An arginine on a helix of the target, a MarR family winged helix-turn-helix transcriptional regulator from Streptomyces, is the most distinctive residue of this site. Two more arginines lie close by, alongside a short loop and a partly nonpolar helical surface. The binder is a helical minibinder of 69 residues. All structures and binding effects described here are a prediction model's plausible estimates, and none has been measured.

Target sequence: MTSPSTPSQADDVAAPDELTHAPGFLARRLYQAYLAAWLHDVDATLTGPQFAVLQIIGENPGCDQRSIAALAALDTSTMADVARRLENRGLLSRAPSPADARRKLLNLTEEGRATVHDANLRARKLDEELLRPIPAEQRADVLRHLAVLADHWERLGQQH

Starting binder: MSESLRALLRFYNNLDEASKTMSLDELEAAFDELLARVRADPSSSKDDRADAAETEDDFRVVIRVWREQ

The two are predicted to dock like this:
């Protein structure tokens, strides 16, 4: 005689795991969580491109706007908009080149230098926190694999 | 750049510090008032109004993210 109790549950949820572990879903989830952490802990007022441009200017003082755009992987009109907005915010200055007045040379202001310095300190702290669940000896390999995937996915997007 | 845009950008530059003493609703109200001043300012150029609009877009993202945290 038998009526073993079979657990009656809606356990048929394999589709959520297949979706939530897909690489595109994980990448979007990681980016959204990273964005929230950045805006909360690092700097609410700097977008990724703005931060990158300020960092590159700090590493290359007096470099021209076109060269900064190339280093930041920004097209010309996007770079012009970023530079104008950061100048209006008082974080960088632009001056014509003595050698060619049509070229704009970019420098951080004192406020721009302080902003980049403070953001770098907080970003380094955030980077360590982002990896805390990974044992320290494994972190370099995790980052290397992420970089390999990023390069590959960029090549896939460029095939169009 | 108009003085109204300059005031908006000063507020935006200090958003992290302002958030220590102002609620999200207060931050939105203050930003909205400054934005309205840019739009109403006859000395605002086309570029000034465009910069204000892009700053608004960025500000709304920040507020949304902060509210969801």
């Amino acid at each position: 005689m038998t009526s073993p109790s079979t657990p009656s549950q809606a356990d048929d949820v394999a589709a959520p795991d297949e979706l939530t572990h897909a690489p595109g879903f994980l990448a979007r989830r990681l980016y959204q969580a990273y964005l929230a952490a950045w805006l909360h802990d690092v700097d609410a007022t700097l977008t990724g491109p703005q931060f990158a441009v300020l960092q590159i200017i700090g590493e290359n003082p007096g470099c021209d706007q076109r060269s900064i755009a190339a280093l930041a992987a920004l097209d010309t009109s996007t770079m012009a908009d970023v530079a104008r907005r950061l100048e209006n915010r008082g974080l960088l200055s632009r001056a014509p080149s003595p050698a060619d007045a049509r070229r704009k040379l970019l420098n951080l202001t004192e406020e721009g230098r302080a902003t980049v310095h403070d953001a770098n300190l907080r970003a380094r702290k955030l980077d360590e926190e982002l990896l805390r669940p990974i044992p320290a000896e494994q972190r370099a390999d995790v980052l290397r694999h992420l970089a390999v995937l990023a390069d590959h996915w960029e090549r896939l997007g460029q095939q169009h | 750049m108009s003085e109204s845009l300059r005031a908006l950008l000063r507020f935006y530059n200090n958003l992290d510090e302002a958030s220590k003493t102002m609620s999200l609703d207060e931050l939105e109200a203050a930003f909205d008032e400054l934005l309205a001043r840019v739009r109403a300012d006859p000395s605002s150029s086309k570029d000034d109004r465009a910069d204000a609009a892009e700053t608004e877009d960025d500000f709304r993202v920040v507020i949304r993210v902060w509210r969801e945290q």

Initially, the binder's third helix presents acidic side chains to target Arg84 and Arg85, and nonpolar ones to target Ala36, Leu39 and Ala44. Its first helix meets target Asn88, Arg89 and the loop from Asp43 to Thr45. Each design edits the incumbent, the best binder so far, and edits carry forward only when they improve on it.

## Design 1: Y12F

Against the incumbent, Y12F is predicted to be far worse. Binder Tyr12 rests against target Thr45 and Arg89, and without its hydroxyl the binder cannot be placed reliably. These packing contacts do not explain so large a loss.

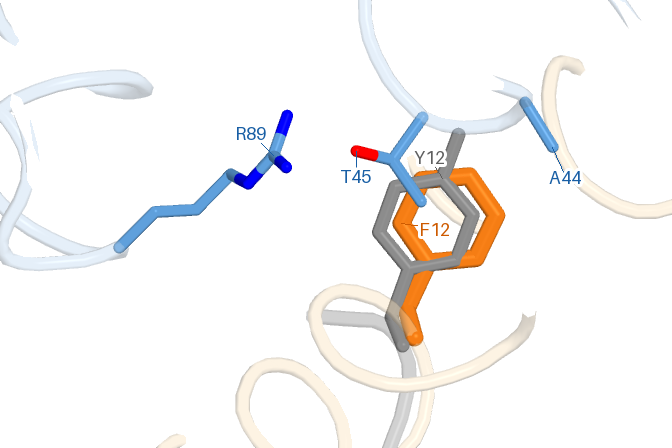
Y12F overlaid on the earlier pose near target Ala44, Thr45 and Arg89, with the old side chain gray, the new one orange and target residues blue. In every panel, a dashed line is a polar contact in that particular model; only those that persist from model to model count as bonds in the text.

## Design 2: D51T and E54P

If D51T and E54P are applied, binding is expected to fall sharply. Binder Asp51 forms salt bridges with target Arg84 and Arg85, and binder Glu54 with the latter. The variant has no dependable pose; lost charge and a proline within the helix could each contribute.

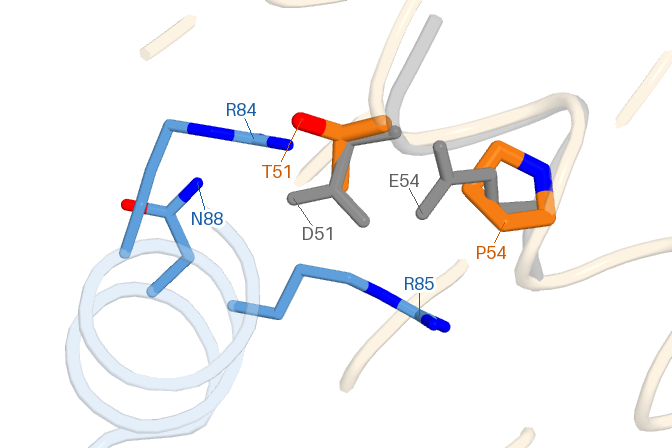
D51T and E54P overlaid on the earlier pose, with target Arg84, Arg85 and Asn88.

## Design 3: Y12L and E54Q

Y12L with E54Q seems to hurt predicted binding badly. The binder gives up both the ring against target Thr45 and Arg89 and a charge paired with target Arg85. Its placement becomes uncertain, and the two effects cannot be separated.

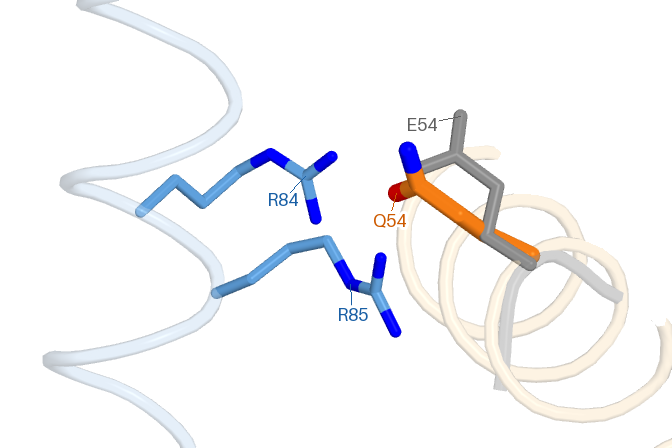
E54Q superimposed on the earlier pose, beside target Arg84 and Arg85.

## Design 4: M1Q and E54Q

For this target, M1Q with E54Q is computed to be strongly unfavorable. Binder Met1, which touches target Asn88, turns polar, and binder position 54 again loses its charge. No convincing complex emerges. E54Q is shared with the previous design but is never tested alone.

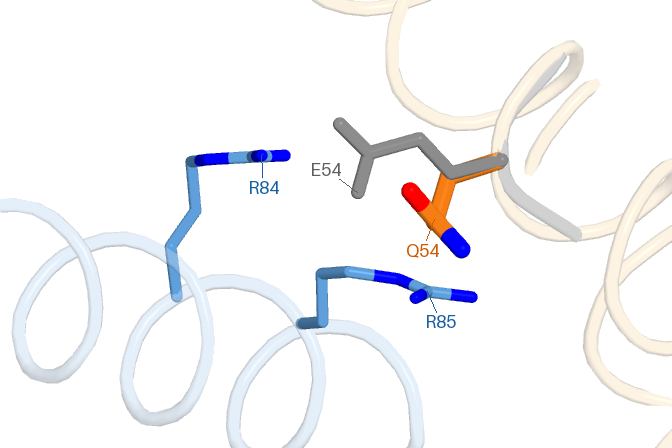
E54Q from this variant on the earlier pose, with target Arg84 and Arg85.

## Design 5: W66F

Relative to the incumbent, W66F is modelled as far worse. Binder Trp66 donates a hydrogen bond to the backbone of target Leu39 and lies against target Ala44. Phenylalanine is smaller and lacks the indole NH, which may explain why no reliable pose remains.

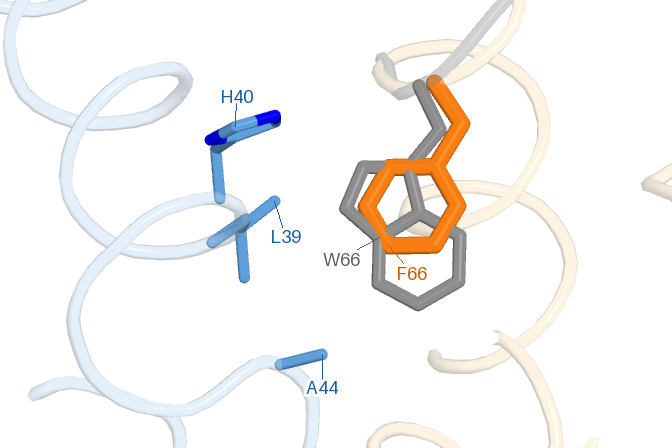
W66F overlaid on the earlier pose, with target Leu39, His40 and Ala44.

## Design 6: Y12F and D16N

If Y12F and D16N are applied, predicted binding goes up, and both carry forward. Binder Phe12 retains the tyrosine's packing. Binder Asp16 sits near the like charge of target Asp43, whereas Asn16 hydrogen bonds to that residue and keeps the bond to the target's Ala44 backbone. Binder Asp51 and Thr55 lose their links to target Arg85. Since only D16N separates this design from the first, relief of charge repulsion is the likely benefit.

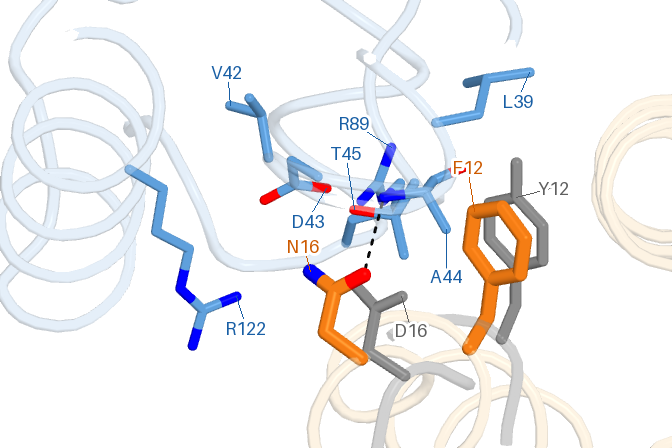
D16N and Y12F, with target residues including Asp43, Ala44, Thr45 and Arg89.

## Design 7: F12W and D51K

F12W with D51K appears to damage modelled binding severely, leaving no trustworthy pose. Tryptophan may crowd the space by target Thr45 and Arg89, while lysine puts a positive charge where binder Asp51 pairs with target Arg84. Either could be responsible.

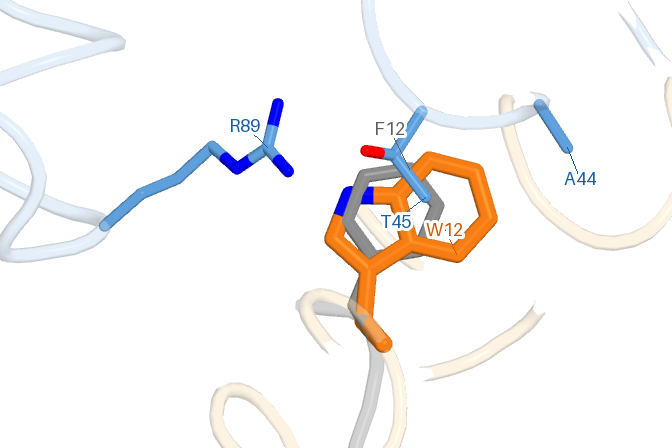
F12W beside target Ala44, Thr45 and Arg89.

## Design 8: S19A and E54L

At this site, S19A with E54L is predicted to be favorable, and both join the incumbent. Binder position 19 has no steady target contact before or after. Binder Leu54 gives up the glutamate's salt bridges to target Arg84 and Arg85 but still lies against Arg85, plausibly along its aliphatic stem. Binder Asp51 and Thr55 regain their links to that arginine, while binder Asn16 loses its packing against target Asp43. Neither edit can be credited alone.

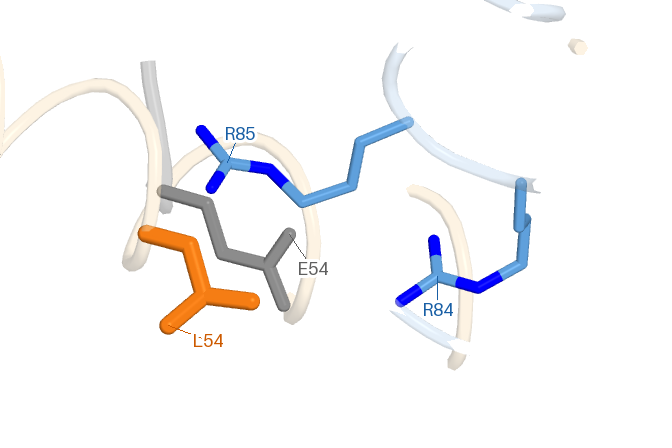
E54L beside target Arg84 and Arg85.

## Design 9: L9E

Compared with the incumbent, L9E is computed to be worse. Binder Leu9 contacts target Asn88 and Arg89; glutamate keeps only the latter contact and forms no salt bridge. Binder Asp51 also loses its bridge to target Arg85. Nearby positive charge apparently does not suffice to make an acid useful.

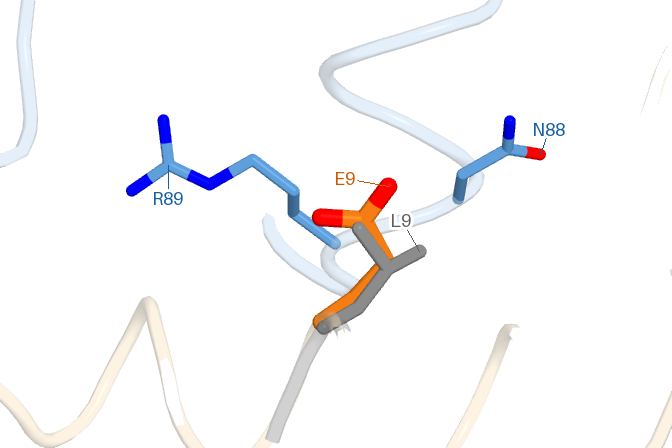
L9E beside target Asn88 and Arg89.

## Design 10: N16D

If N16D is applied, predicted binding drops steeply. Binder Asn16 hydrogen bonds to target Asp43 and the Ala44 backbone, and with aspartate restored the pose is unresolved. This reversal supports the inference that target Asp43 repels an acid here.

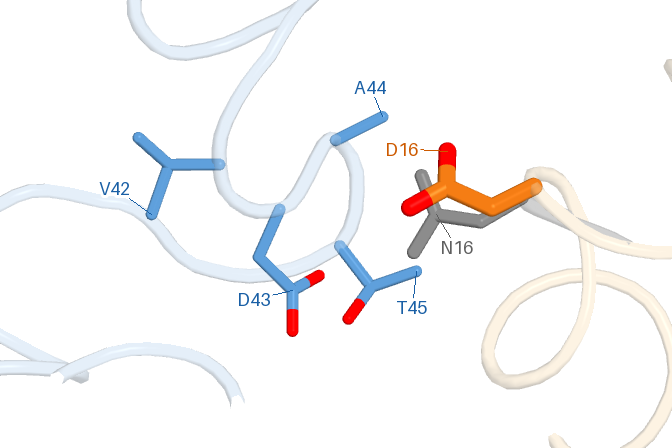
N16D overlaid on the earlier pose, with target Val42, Asp43, Ala44 and Thr45.

## Design 11: D51E

D51E seems to help predicted binding and is retained. Like the aspartate, binder Glu51 bridges target Arg84 and Arg85 and hydrogen bonds to target Asn88, although binder Thr55 loses its bond to target Arg85. The contacts do not explain the gain; the longer side chain may reach its partners more comfortably.

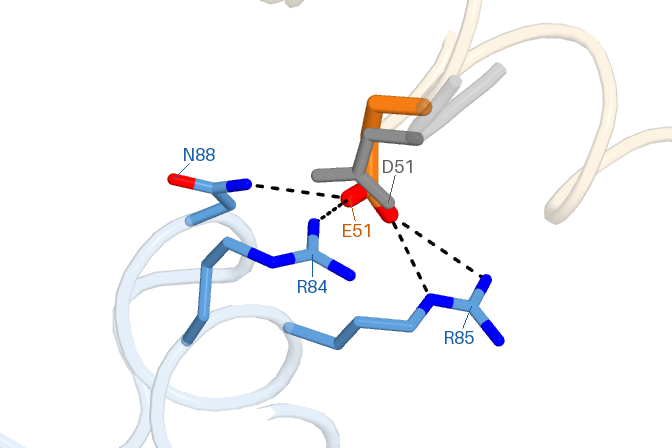
D51E with target Arg84, Arg85 and Asn88.

## Design 12: L54Q and W66T

For this target, L54Q with W66T is modelled as unfavorable. Binder Gln54 adds hydrogen bonds to target Arg84 and Arg85, and binder Thr55 regains its own. However, binder Thr66 keeps none of the tryptophan's contacts with target Leu39, His40 and Ala44, and binder Gln69 leaves target His40. These losses probably outweigh the new polar bonds.

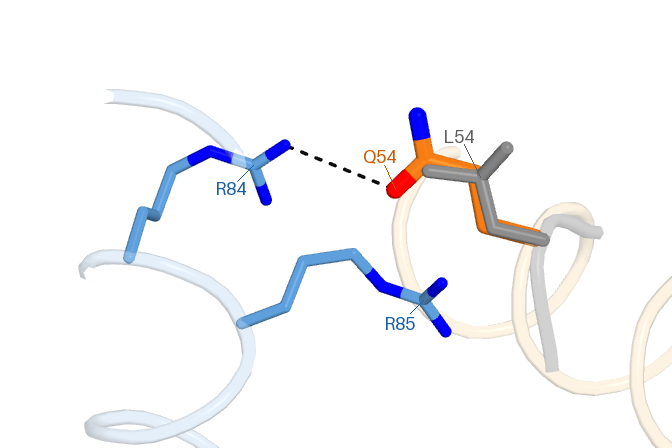
L54Q beside target Arg84 and Arg85.

## Design 13: L9K and E51D

Against the incumbent, L9K with E51D is predicted to be far worse, with no credible pose. Binder Asp51 is tolerated in design 8, which differs from this one only by L9K, so the lysine is the likelier cause. It replaces a leucine touching target Asn88 and may be repelled by target Arg89.

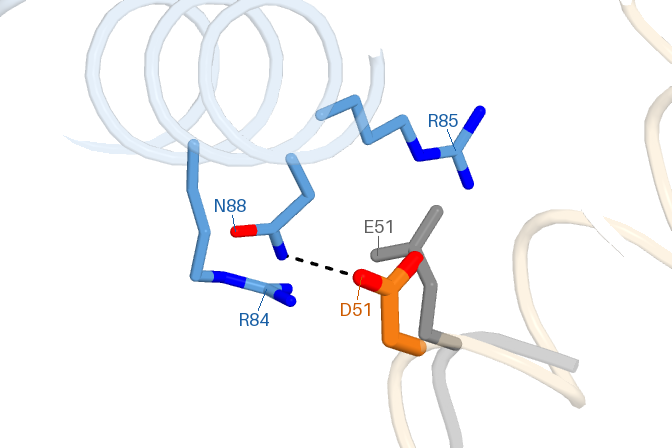
E51D with target Arg84, Arg85 and Asn88.

## Design 14: N13L and V65N

If N13L and V65N are applied, binding is expected to decline greatly. Binder Asn13 hydrogen bonds to target Glu111 and to both the backbone and side chain of target Arg89; leucine merely rests on target Leu91. Binder Asn65 keeps the valine's contact with target Leu39 but not Ala36, and binder Trp66 leaves target His40. A new salt bridge from binder Asp58 to target Arg89 apparently cannot compensate.

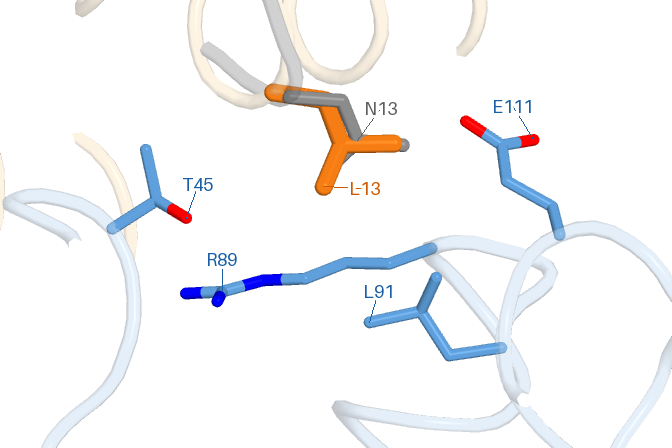
N13L among target Thr45, Arg89, Leu91 and Glu111.

## Design 15: N13Q and L54F

N13Q with L54F seems to weaken computed binding greatly. Binder Gln13 still bonds to target Arg89 and touches target Leu91, but loses the bonds to the target's Arg89 backbone and Glu111. Binder Phe54 lies against target Arg85 as leucine does. The broken network is a plausible cause, though neither edit is isolated.

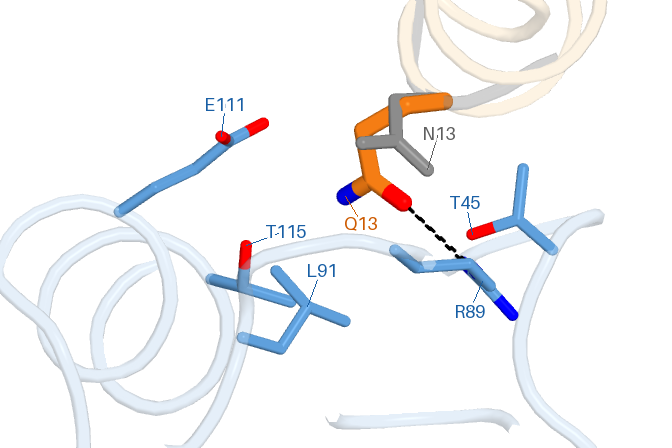
N13Q among target Thr45, Arg89, Leu91, Glu111 and Thr115.

## Design 16: F12N and L15D

At this site, F12N with L15D is predicted to be highly unfavorable, and the binder's placement is uncertain. The ring against target Thr45 and Arg89 disappears, while binder Leu15, which only grazes target Ala44 and Thr45, becomes charged. Losing nonpolar surface could disturb either the interface or the binder's fold.

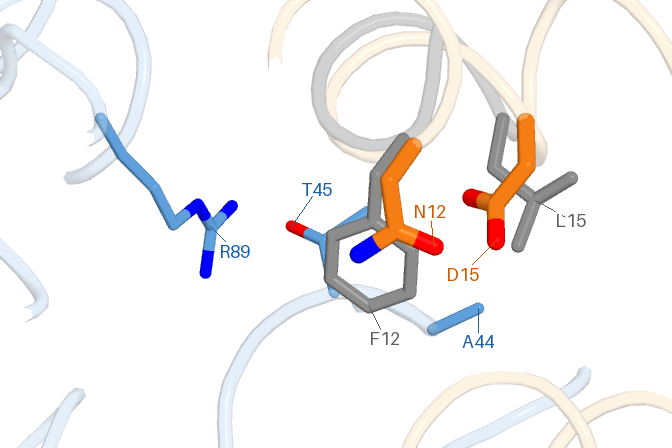
F12N and L15D overlaid on the earlier pose, with target Ala44, Thr45 and Arg89.

## Design 17: E51Q

Relative to the incumbent, E51Q is modelled as far worse and yields no reliable complex. Glutamine matches binder Glu51 in size but cannot form its salt bridges to target Arg84 and Arg85, which suggests that the charge itself matters.

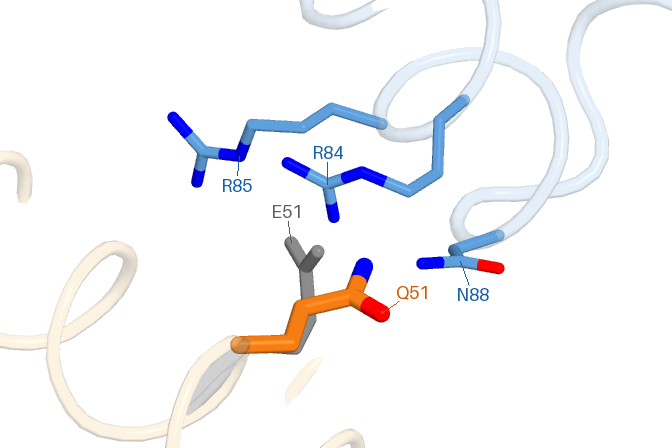
E51Q overlaid on the earlier pose, with target Arg84, Arg85 and Asn88.

## The resulting binder

The best binder is design 11, which carries Y12F, D16N, S19A, D51E and E54L. It is predicted to be far better than the start, with a confidently modelled interface.

Final sequence: MSESLRALLRFFNNLNEAAKTMSLDELEAAFDELLARVRADPSSSKDDRAEAALTEDDFRVVIRVWREQ

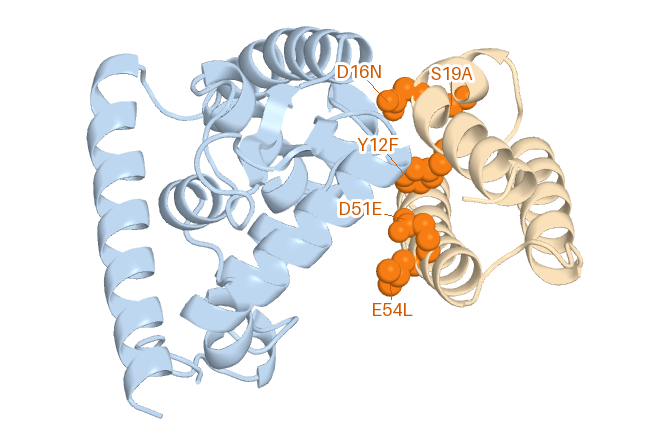
The final complex, with the target pale blue, the binder pale orange and side chains that differ from the start as orange spheres.

On the binder's third helix, the predictions favor an acid at position 51, preferably glutamate, facing target Arg84 and Arg85. Binder Asp58 also pairs with target Arg85, although it is never varied, and binder position 54 accommodates leucine without needing a charge. Further along, the favored binder sets Val62, Val65 and Trp66 against the target surface formed by Ala36, Leu39, His40 and Ala44, with the tryptophan supplying both bulk and a hydrogen bond.

On the binder's first helix, they favor leucine at 9, asparagine at 13 for target Arg89 and Glu111, and asparagine at 16 beside target Asp43. Phenylalanine serves at 12 when paired with that last asparagine. The predictions argue against an acid at binder position 16, either charge at 9, loss of the negative charge at 51, and a smaller side chain at 66.